# Reworking an antibody Fv against a bacterial DUF5615 domain-containing protein

The target is a DUF5615 domain-containing protein from Bacteria, and the binder is an antibody Fv made of a heavy-chain and a light-chain variable domain.

Target sequence: MDKVKIYTDEDLAIAISRALRLRGFKAYTTIEQGRSNSSDEEQIEYATSIGAVLLTHNVQDFPRIHYEFMRRGEHHCGIIIAKQVSVGEIVRSFLHLASTLSAEDMEDRLEYLSNW

Starting binder, heavy-chain then light-chain: VH: EVQLQESGPSLVKPSQTLSLTCSVTGDSITIGYWNWIRKFPGNKLEYMGYIESSGFTLYNPSLESRISITRDTSKNQYYLQLNSVTTEDTATYFCARARILSSIDYWGQGTTLTVSS VL: QAVVTQESALTTSPGETVTLTCRSSTGAITEGQYVNWVQEKPDHLFTGLIGGTNKRIPGVPARFSGSLIGDKAALTITGAQTEDEAIYFCALWYNGAWVFGGGTKLTVL

Structure prediction before any mutation:
Amino acid sequence: MDKVKIYTDEDLAIAISRALRLRGFKAYTTIEQGRSNSSDEEQIEYATSIGAVLLTHNVQDFPRIHYEFMRRGEHHCGIIIAKQVSVGEIVRSFLHLASTLSAEDMEDRLEYLSNW
Amino acid sequence: EVQLQESGPSLVKPSQTLSLTCSVTGDSITIGYWNWIRKFPGNKLEYMGYIESSGFTLYNPSLESRISITRDTSKNQYYLQLNSVTTEDTATYFCARARILSSIDYWGQGTTLTVSS
Amino acid sequence: QAVVTQESALTTSPGETVTLTCRSSTGAITEGQYVNWVQEKPDHLFTGLIGGTNKRIPGVPARFSGSLIGDKAALTITGAQTEDEAIYFCALWYNGAWVFGGGTKLTVL
């Protein structure tokens, strides 16, 4: 079972991606990829193009984008919504999620880290 | 191992609300996709919609004005509500699980519901 | 919107290979439509066989395989057995819903 690969939007601290890499995950950030000016839809499209789950603080827009993708028959590699809590809390919740869900499990899926 | 069981009334009058329960054992409804599907007389299957583990719901556009799918994670149950029923809603109703969106794997036994005066 | 069409009935014999097909009115079937194949036996016993076009659901015998052939989806039973006598439905993920075909009754004589 393949582990999830992560793409974080510009609002997430770079320390999150660094912490996940130390734990053996492939993690990419919007800043490192030079995509800080991209729209929300461009961000999920890019994440999907590299096979990555989008990790975001944007609780408002990405659930709507998820609905629109599913309605239109479009696909993504997963969306994870995280509250603006500490790096440690985000990483802990992500590791719990990733111990349960594979990359395949996350396809077309919306998750909230607060549930993990 | 994983089992799904539908329950609810077998008869509902036109214009009323159909309400069904799916009880799940051997798995947790906090993971995966939890579907409702119905089979009409004449062997036609119609997909109704799902609730996913996060609570997100997606409904068949043909039913969107009348349908609601909800859950109670503490009871490991999810529910179907269909408003303003007509005799055309007479069918056998199934709940079904998918661990991932692309693969529906376990189905319940079905419960037959008749809409009649 | 989408109409999914299957053979109404097919007859085969034990040990033979039989292929059931599934066609969409909207065009060629794609991987992103996540074709499912489902078996119905008497008393409304539904069992998932194939999901994601070609992925066998755990516990399903290896004689069942799914594929895309040309514009259609196909379920192939290699070495049919008498217990394979059933109705087989395909389903496509289209515009936020599964769209089912009318089912193929497979008879194994």

Every structure and every verdict on binding below is computed, a forecast of interface quality that no experiment has tested. Residues are numbered sequentially along each chain.

## The first light-chain loop

Round 1 made one swap in CDR-L1, light-chain Tyr34Arg. Against the target, the Tyr34Arg form was predicted to perform better than the starting design. Tyr34 had hydrogen-bonded to and packed against target His75 and Asp108. Arg34 still packed on His75 and formed a salt bridge with Asp108. The likely reason is charge: arginine can pair with an acidic residue, whereas neutral tyrosine cannot. Some heavy-chain contacts were lost, including the Ser53 hydrogen bond to target Glu111. Tyr34Arg was carried forward, and the design holding it became the parent sequence.

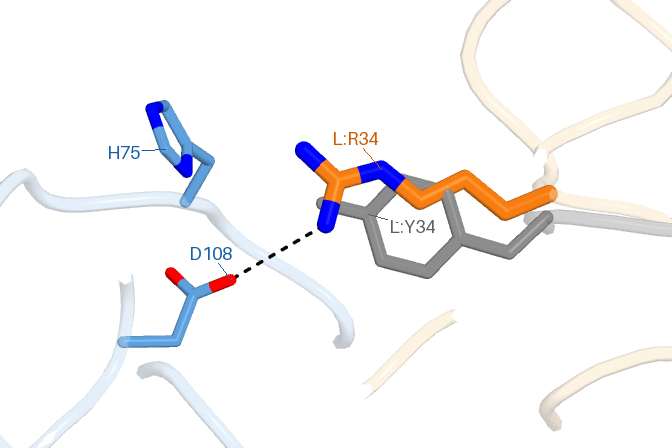
Close-up of light-chain Tyr34Arg with target His75 and Asp108, the old side chain in gray, the new one in orange and the target's residues in blue. The close-ups each come from a single predicted structure, whose polar contacts are dashed; the text follows the consensus of the predictions, so the two can differ.

## Contacts spread across both chains

Round 2 combined heavy-chain Phe56Arg/Tyr59Ile/Ile100Tyr with light-chain Asn95Asp. Incorporating this set was predicted to reduce affinity by a large margin, so the parent sequence stayed. In the parent, Phe56 in CDR-H2 packed on target His66, Tyr67 and Leu110, and light-chain Asn95 in CDR-L3 hydrogen-bonded to Arg71. Tyr59 and Ile100 made only marginal contact. The model did not settle on a reliable placement for the variant, so its new contacts cannot be read. One plausible contributor is Phe56Arg, which replaces a nonpolar ring with a charge beside Leu110, but the swaps were not separated.

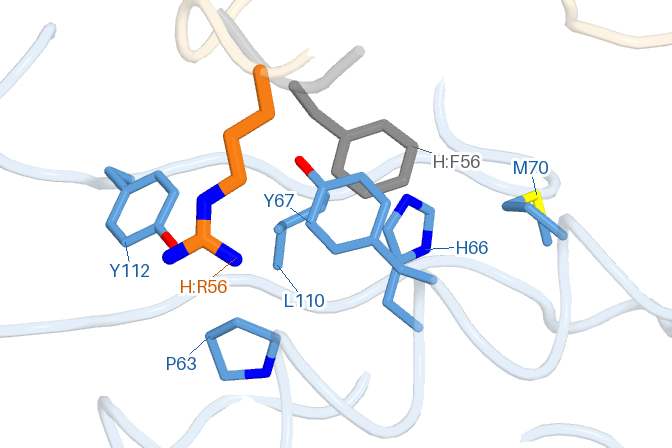
Close-up of heavy-chain Phe56Arg with target Pro63, His66, Tyr67, Met70, Leu110 and Tyr112.

Round 3 combined heavy-chain Ile31Tyr/Ser53Arg with light-chain Arg34Tyr/Gly96Arg. The combination was predicted to weaken binding greatly, and nothing was kept. The parent's Ile31, in CDR-H1, packed on target Leu101 and Asp105; Ser53, in CDR-H2, hydrogen-bonded to Arg109; Arg34 held its salt bridge with Asp108; and Gly96, in CDR-L3, shared a backbone-to-backbone hydrogen bond with Arg71. No dependable pose emerged for the variant. Like charges may have contributed, since two new arginines were placed where the parent met target arginines.

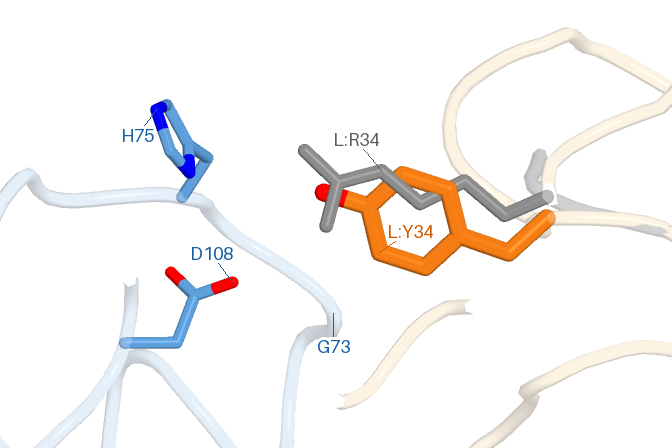
Close-up of light-chain Arg34Tyr with target Gly73, His75 and Asp108, the variant laid onto the earlier design's pose.

## Two heavy-chain leucines

Round 4 paired heavy-chain Leu58Ile in CDR-H2 with Leu101Ile in CDR-H3. With both in place, the target was predicted to be engaged far worse than by the parent sequence, which was retained. Leu58 had packed on target Tyr67 and Met70; Ile58 kept both and added Arg71. Leu101 had only grazed Met70 and Asp108, while Ile101 packed on Asp108 alone. Elsewhere, the backbone hydrogen bonds from Thr30 and Gly32 to Arg109 disappeared. Those losses may matter, but the contacts at the two swapped positions do not explain so large a drop.

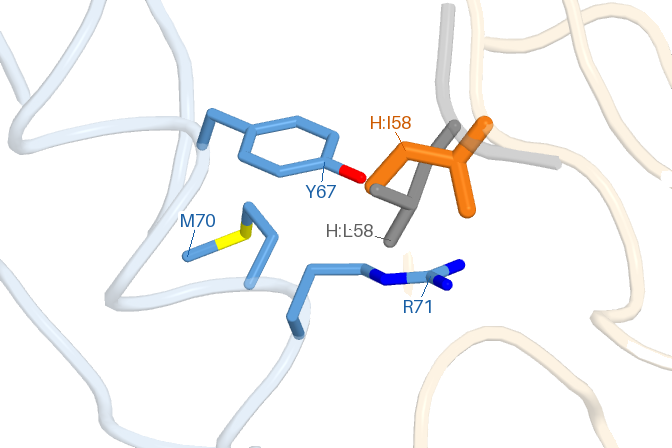
Close-up of heavy-chain Leu58Ile with target Tyr67, Met70 and Arg71.

## The first heavy-chain loop and the third light-chain loop

Round 5 changed two neighbors in CDR-H1, heavy-chain Ile31Tyr/Gly32Phe. Swapping in this pair was predicted to leave a much weaker binder of the target, and the parent sequence stood. Ile31 had packed on target Leu101 and Asp105, and the backbone of Gly32 had hydrogen-bonded to Arg109. The variant's own contacts could not be placed with confidence. Size is a reasonable suspect, because phenylalanine puts a large ring where glycine has no side chain.

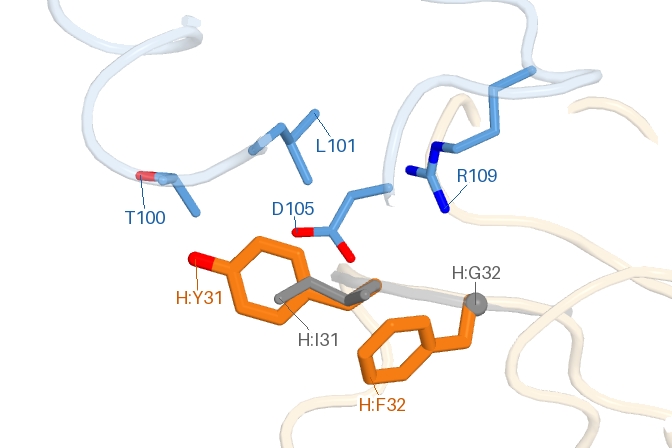
Close-up of heavy-chain Ile31Tyr/Gly32Phe with target Thr100, Leu101, Asp105 and Arg109, the variant laid onto the earlier design's pose.

Round 6 joined heavy-chain Ile100Asn, in CDR-H3, to light-chain Trp93Asp, in CDR-L3. The predicted effect on target engagement was a large reduction, and neither swap was kept. Ile100 had made only slight contact with target Glu104. Trp93 did more, its side chain hydrogen-bonding to the backbone of Met70 and Arg71. The model gave no trustworthy pose for the new pair. Aspartate is much smaller than tryptophan and lacks its ring, so losing Trp93 may have hurt, though this round does not isolate it.

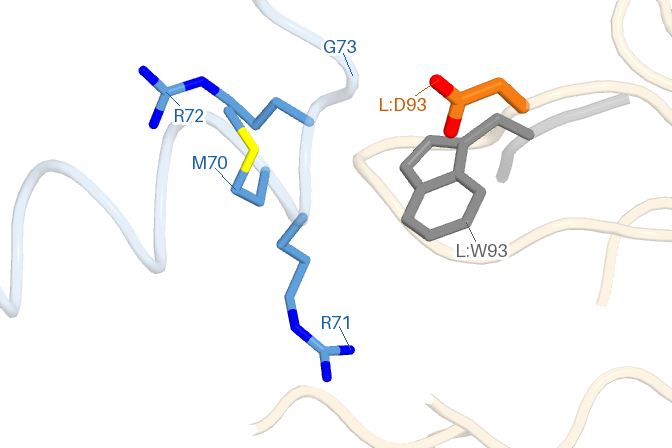
Close-up of light-chain Trp93Asp with target Met70, Arg71, Arg72 and Gly73, the variant laid onto the earlier design's pose.

## The first and second heavy-chain loops

Round 7 brought in heavy-chain Ile31Trp/Ser53Asn/Ser54Tyr/Leu58Phe. Against the target, this form was predicted to perform far worse than the parent sequence, which again remained. The parent's Ile31 packed on target Leu101 and Asp105, Ser53 hydrogen-bonded to Arg109, Ser54 hydrogen-bonded to the backbone of Leu110 and packed on Glu111, and Leu58 lay against Tyr67 and Met70. The variant's placement was too uncertain to interpret. All four new side chains are larger, so crowding is possible, but no single swap can be blamed.

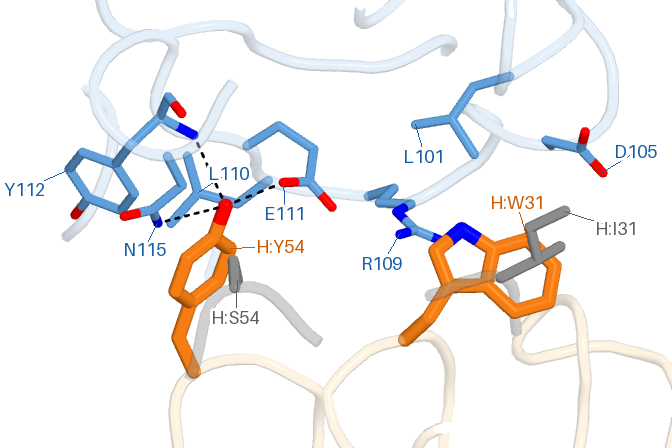
Close-up of heavy-chain Ser54Tyr and Ile31Trp with target Leu101, Asp105, Arg109, Leu110, Glu111, Tyr112 and Asn115.

Round 8 tested heavy-chain Glu52Tyr in CDR-H2 alone. Incorporating it was predicted to reduce affinity sharply, and Glu52 stayed. In the parent, this side chain hydrogen-bonded to target His66 and to the backbone of Leu110 while packing on Arg109. No confident arrangement was found for Tyr52. The simplest inference is that tyrosine lacks the negative charge that suits a place beside Arg109.

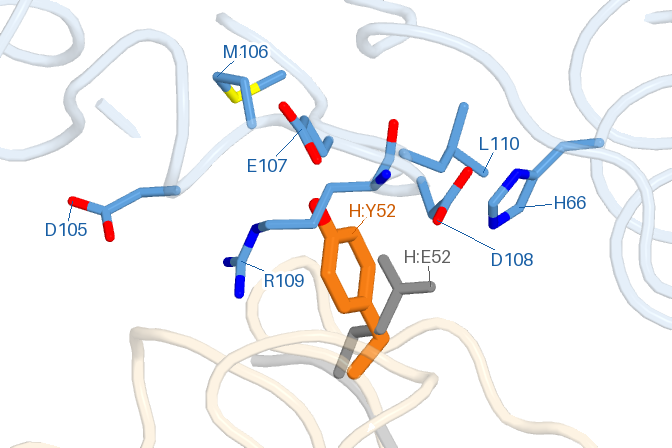
Close-up of heavy-chain Glu52Tyr with target His66, Asp105, Met106, Glu107, Asp108, Arg109 and Leu110, the variant laid onto the earlier design's pose.

Round 9 tested heavy-chain Ile31Asp alone. The swap was predicted to weaken binding greatly, so Ile31 was kept. The isoleucine had packed on target Leu101 and Asp105; Asp31 instead formed a salt bridge with Arg109. Yet the backbone hydrogen bonds from Thr30 and Gly32 to Arg109 vanished, as did the one from Tyr33 to the backbone of Glu107. The new salt bridge apparently did not repay the loss of a nonpolar side chain against Leu101.

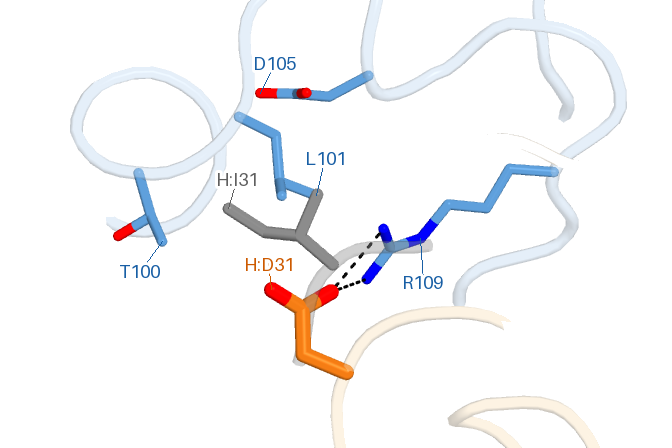
Close-up of heavy-chain Ile31Asp with target Thr100, Leu101, Asp105 and Arg109.

Round 10 tested heavy-chain Leu58Ile without its earlier partner. With it in place, the target was predicted to be engaged worse than by the parent sequence, and Leu58 remained. Ile58 still packed on target Tyr67 and Met70. Ser53 gained a hydrogen bond to Glu111, and Gly32 lost its backbone hydrogen bond to Arg109. These contacts do not clearly account for the decline. It was a smaller one than in round 4, which suggests that Leu101Ile added to the harm there.

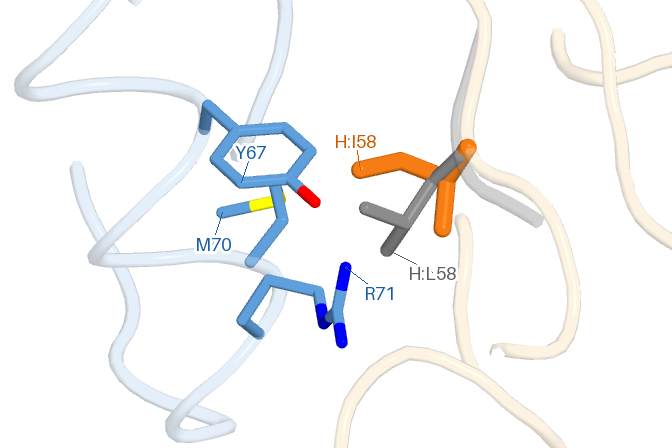
Close-up of heavy-chain Leu58Ile, tested alone, with target Tyr67, Met70 and Arg71.

## Heavy-chain residues facing Met70 and Arg109

Round 11 combined heavy-chain Thr30Ile, in CDR-H1, with Leu101Phe, in CDR-H3. Swapping in both was predicted to leave a stronger binder of the target. Ile30 preserved the backbone hydrogen bond to Arg109. Where Leu101 had only brushed target Met70 and Asp108, Phe101 packed on Met70, and light-chain Arg34 gained a hydrogen bond to the backbone of Gly73. A larger nonpolar ring against Met70 may have helped, though the two swaps were not tested apart. Both were carried into the new parent sequence.

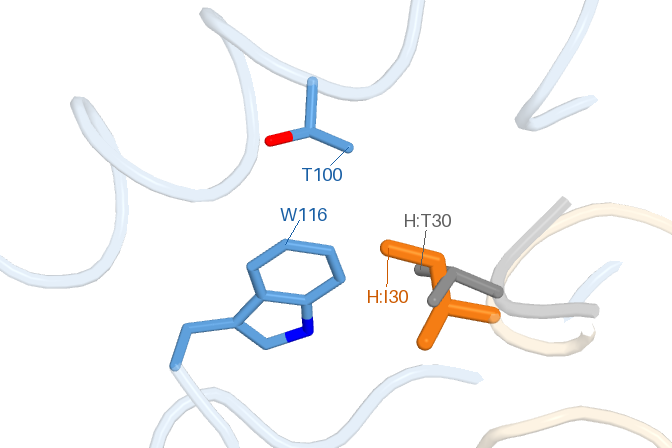
Close-up of heavy-chain Thr30Ile with target Thr100 and Trp116.

Round 12 combined heavy-chain Tyr33Phe/Thr57Ala/Ile100Asn with light-chain Ile57Ala. The predicted effect on target engagement was an improvement, and all four swaps were carried forward. Tyr33, in CDR-H1, had hydrogen-bonded to the backbone of target Glu107 and Asp108 and packed on Arg109; Phe33 gave up those hydrogen bonds but packed on Asp108 and Arg109. The other three positions had no steady target contact before or after. Ile30 now packed on Trp116, and Glu52 formed a salt bridge with Arg109, while light-chain Arg34 lost its salt bridge with Asp108. The Glu52 charge pair may have contributed, but the gain cannot be assigned to any one swap.

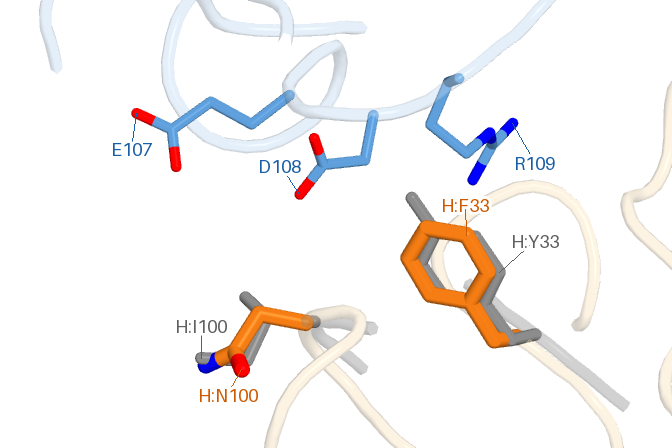
Close-up of heavy-chain Tyr33Phe and Ile100Asn with target Glu107, Asp108 and Arg109.

## The third light-chain loop again

Round 13 tested light-chain Asn95Trp alone. Against the target, it was predicted to perform on a par with the parent sequence, which was left unchanged. Asn95 had packed on target Arg71 and hydrogen-bonded to it through both backbone and side chain. Trp95 kept the packing and the backbone-to-backbone hydrogen bond but lost the others. Heavy-chain Tyr59 gained a backbone hydrogen bond to Arg71, while Glu64 lost its hydrogen bond to Tyr67. These gains and losses may roughly cancel.

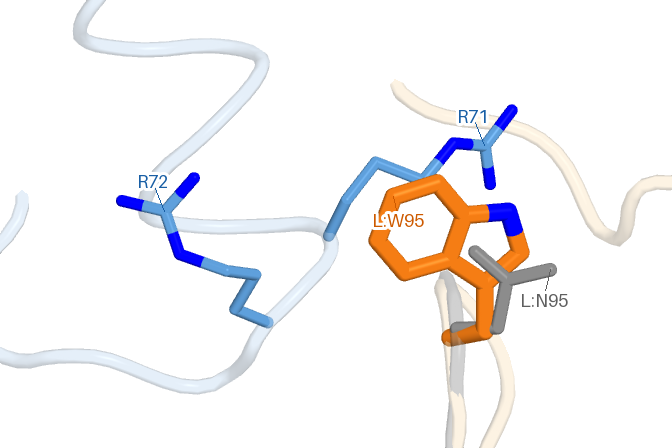
Close-up of light-chain Asn95Trp with target Arg71 and Arg72.

## The nonpolar side of the second heavy-chain loop

Round 14 paired heavy-chain Phe56Ile with Leu58Gly. Incorporating both was predicted to reduce affinity greatly, and neither was kept. Phe56 had packed on target His66, Tyr67 and Leu110, but Ile56 reached only Leu110. Leu58 had packed on Tyr67 and Met70, whereas Gly58 scarcely met Tyr67. Glu52 also lost its packing and salt bridge with Arg109, although light-chain Arg34 regained its salt bridge with Asp108. The smaller side chains probably left too little nonpolar contact.

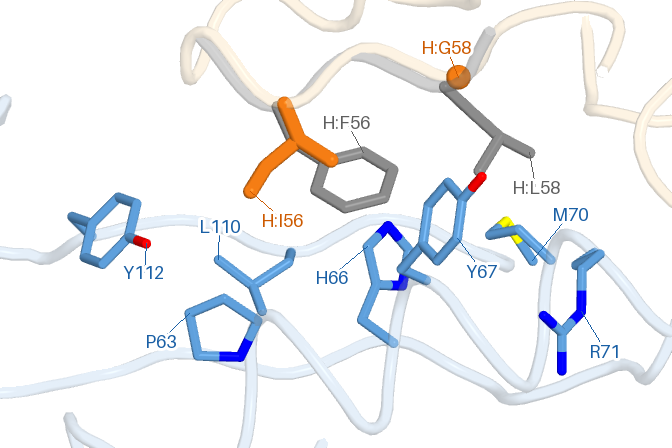
Close-up of heavy-chain Phe56Ile/Leu58Gly with target Pro63, His66, Tyr67, Met70, Arg71, Leu110 and Tyr112.

The overall best was therefore the design from round 12, predicted to bind far better than the starting one. It carries heavy-chain Thr30Ile/Tyr33Phe/Thr57Ala/Ile100Asn/Leu101Phe and light-chain Tyr34Arg/Ile57Ala.

Final binder, heavy-chain then light-chain: VH: EVQLQESGPSLVKPSQTLSLTCSVTGDSIIIGFWNWIRKFPGNKLEYMGYIESSGFALYNPSLESRISITRDTSKNQYYLQLNSVTTEDTATYFCARARNFSSIDYWGQGTTLTVSS VL: QAVVTQESALTTSPGETVTLTCRSSTGAITEGQRVNWVQEKPDHLFTGLIGGTNKRAPGVPARFSGSLIGDKAALTITGAQTEDEAIYFCALWYNGAWVFGGGTKLTVL

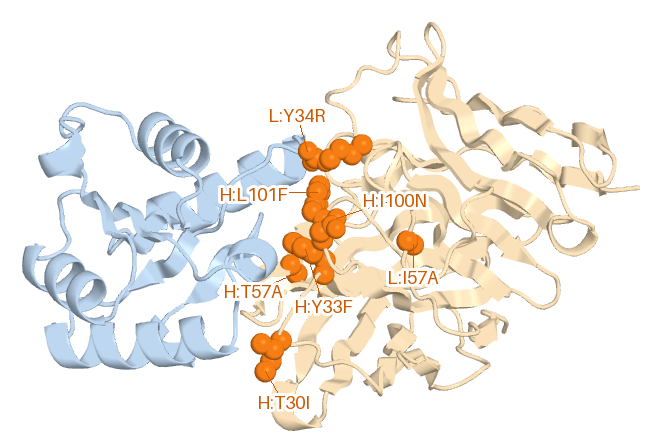
The whole final complex, with the target in pale blue, the binder in pale orange and the side chains that differ from the start as orange spheres.

## What this target wants from a binder

The predictions favor a nonpolar heavy-chain surface against target Tyr67, Met70 and Leu110. Phe56 and Leu58 supply much of it. Even the close substitute isoleucine was predicted to be worse at position 58, and every set that changed Phe56 fared far worse, though never with that swap alone. At position 101, phenylalanine appeared in an improved pair and isoleucine in a poor one, which leans toward the aromatic ring without proving it.

Around target Arg109, the predictions favor an acidic side chain at heavy-chain position 52 and a nonpolar one at position 31. Aspartate at 31 was predicted to be costly despite its new salt bridge. Tyrosine and tryptophan there appeared only in poor combinations, as did every change to Gly32, Ser53 and Ser54, so caution is sensible but the individual costs are unknown. Phe33 is compatible with a good interface.

On the light chain, arginine is favored over tyrosine at position 34, near target His75 and Asp108. Trp93 looks worth keeping: its replacement came with Ile100Asn, a swap later carried in an improved set, so suspicion falls on the loss of the tryptophan. Position 95 tolerates asparagine or tryptophan against Arg71, while aspartate there was tried only within a poor set. Gly96 is best left alone until tested singly.

Above all, the predictions advise against trading well-packed nonpolar side chains for charged or much smaller ones, and against judging a swap by one new contact while ignoring those it displaces.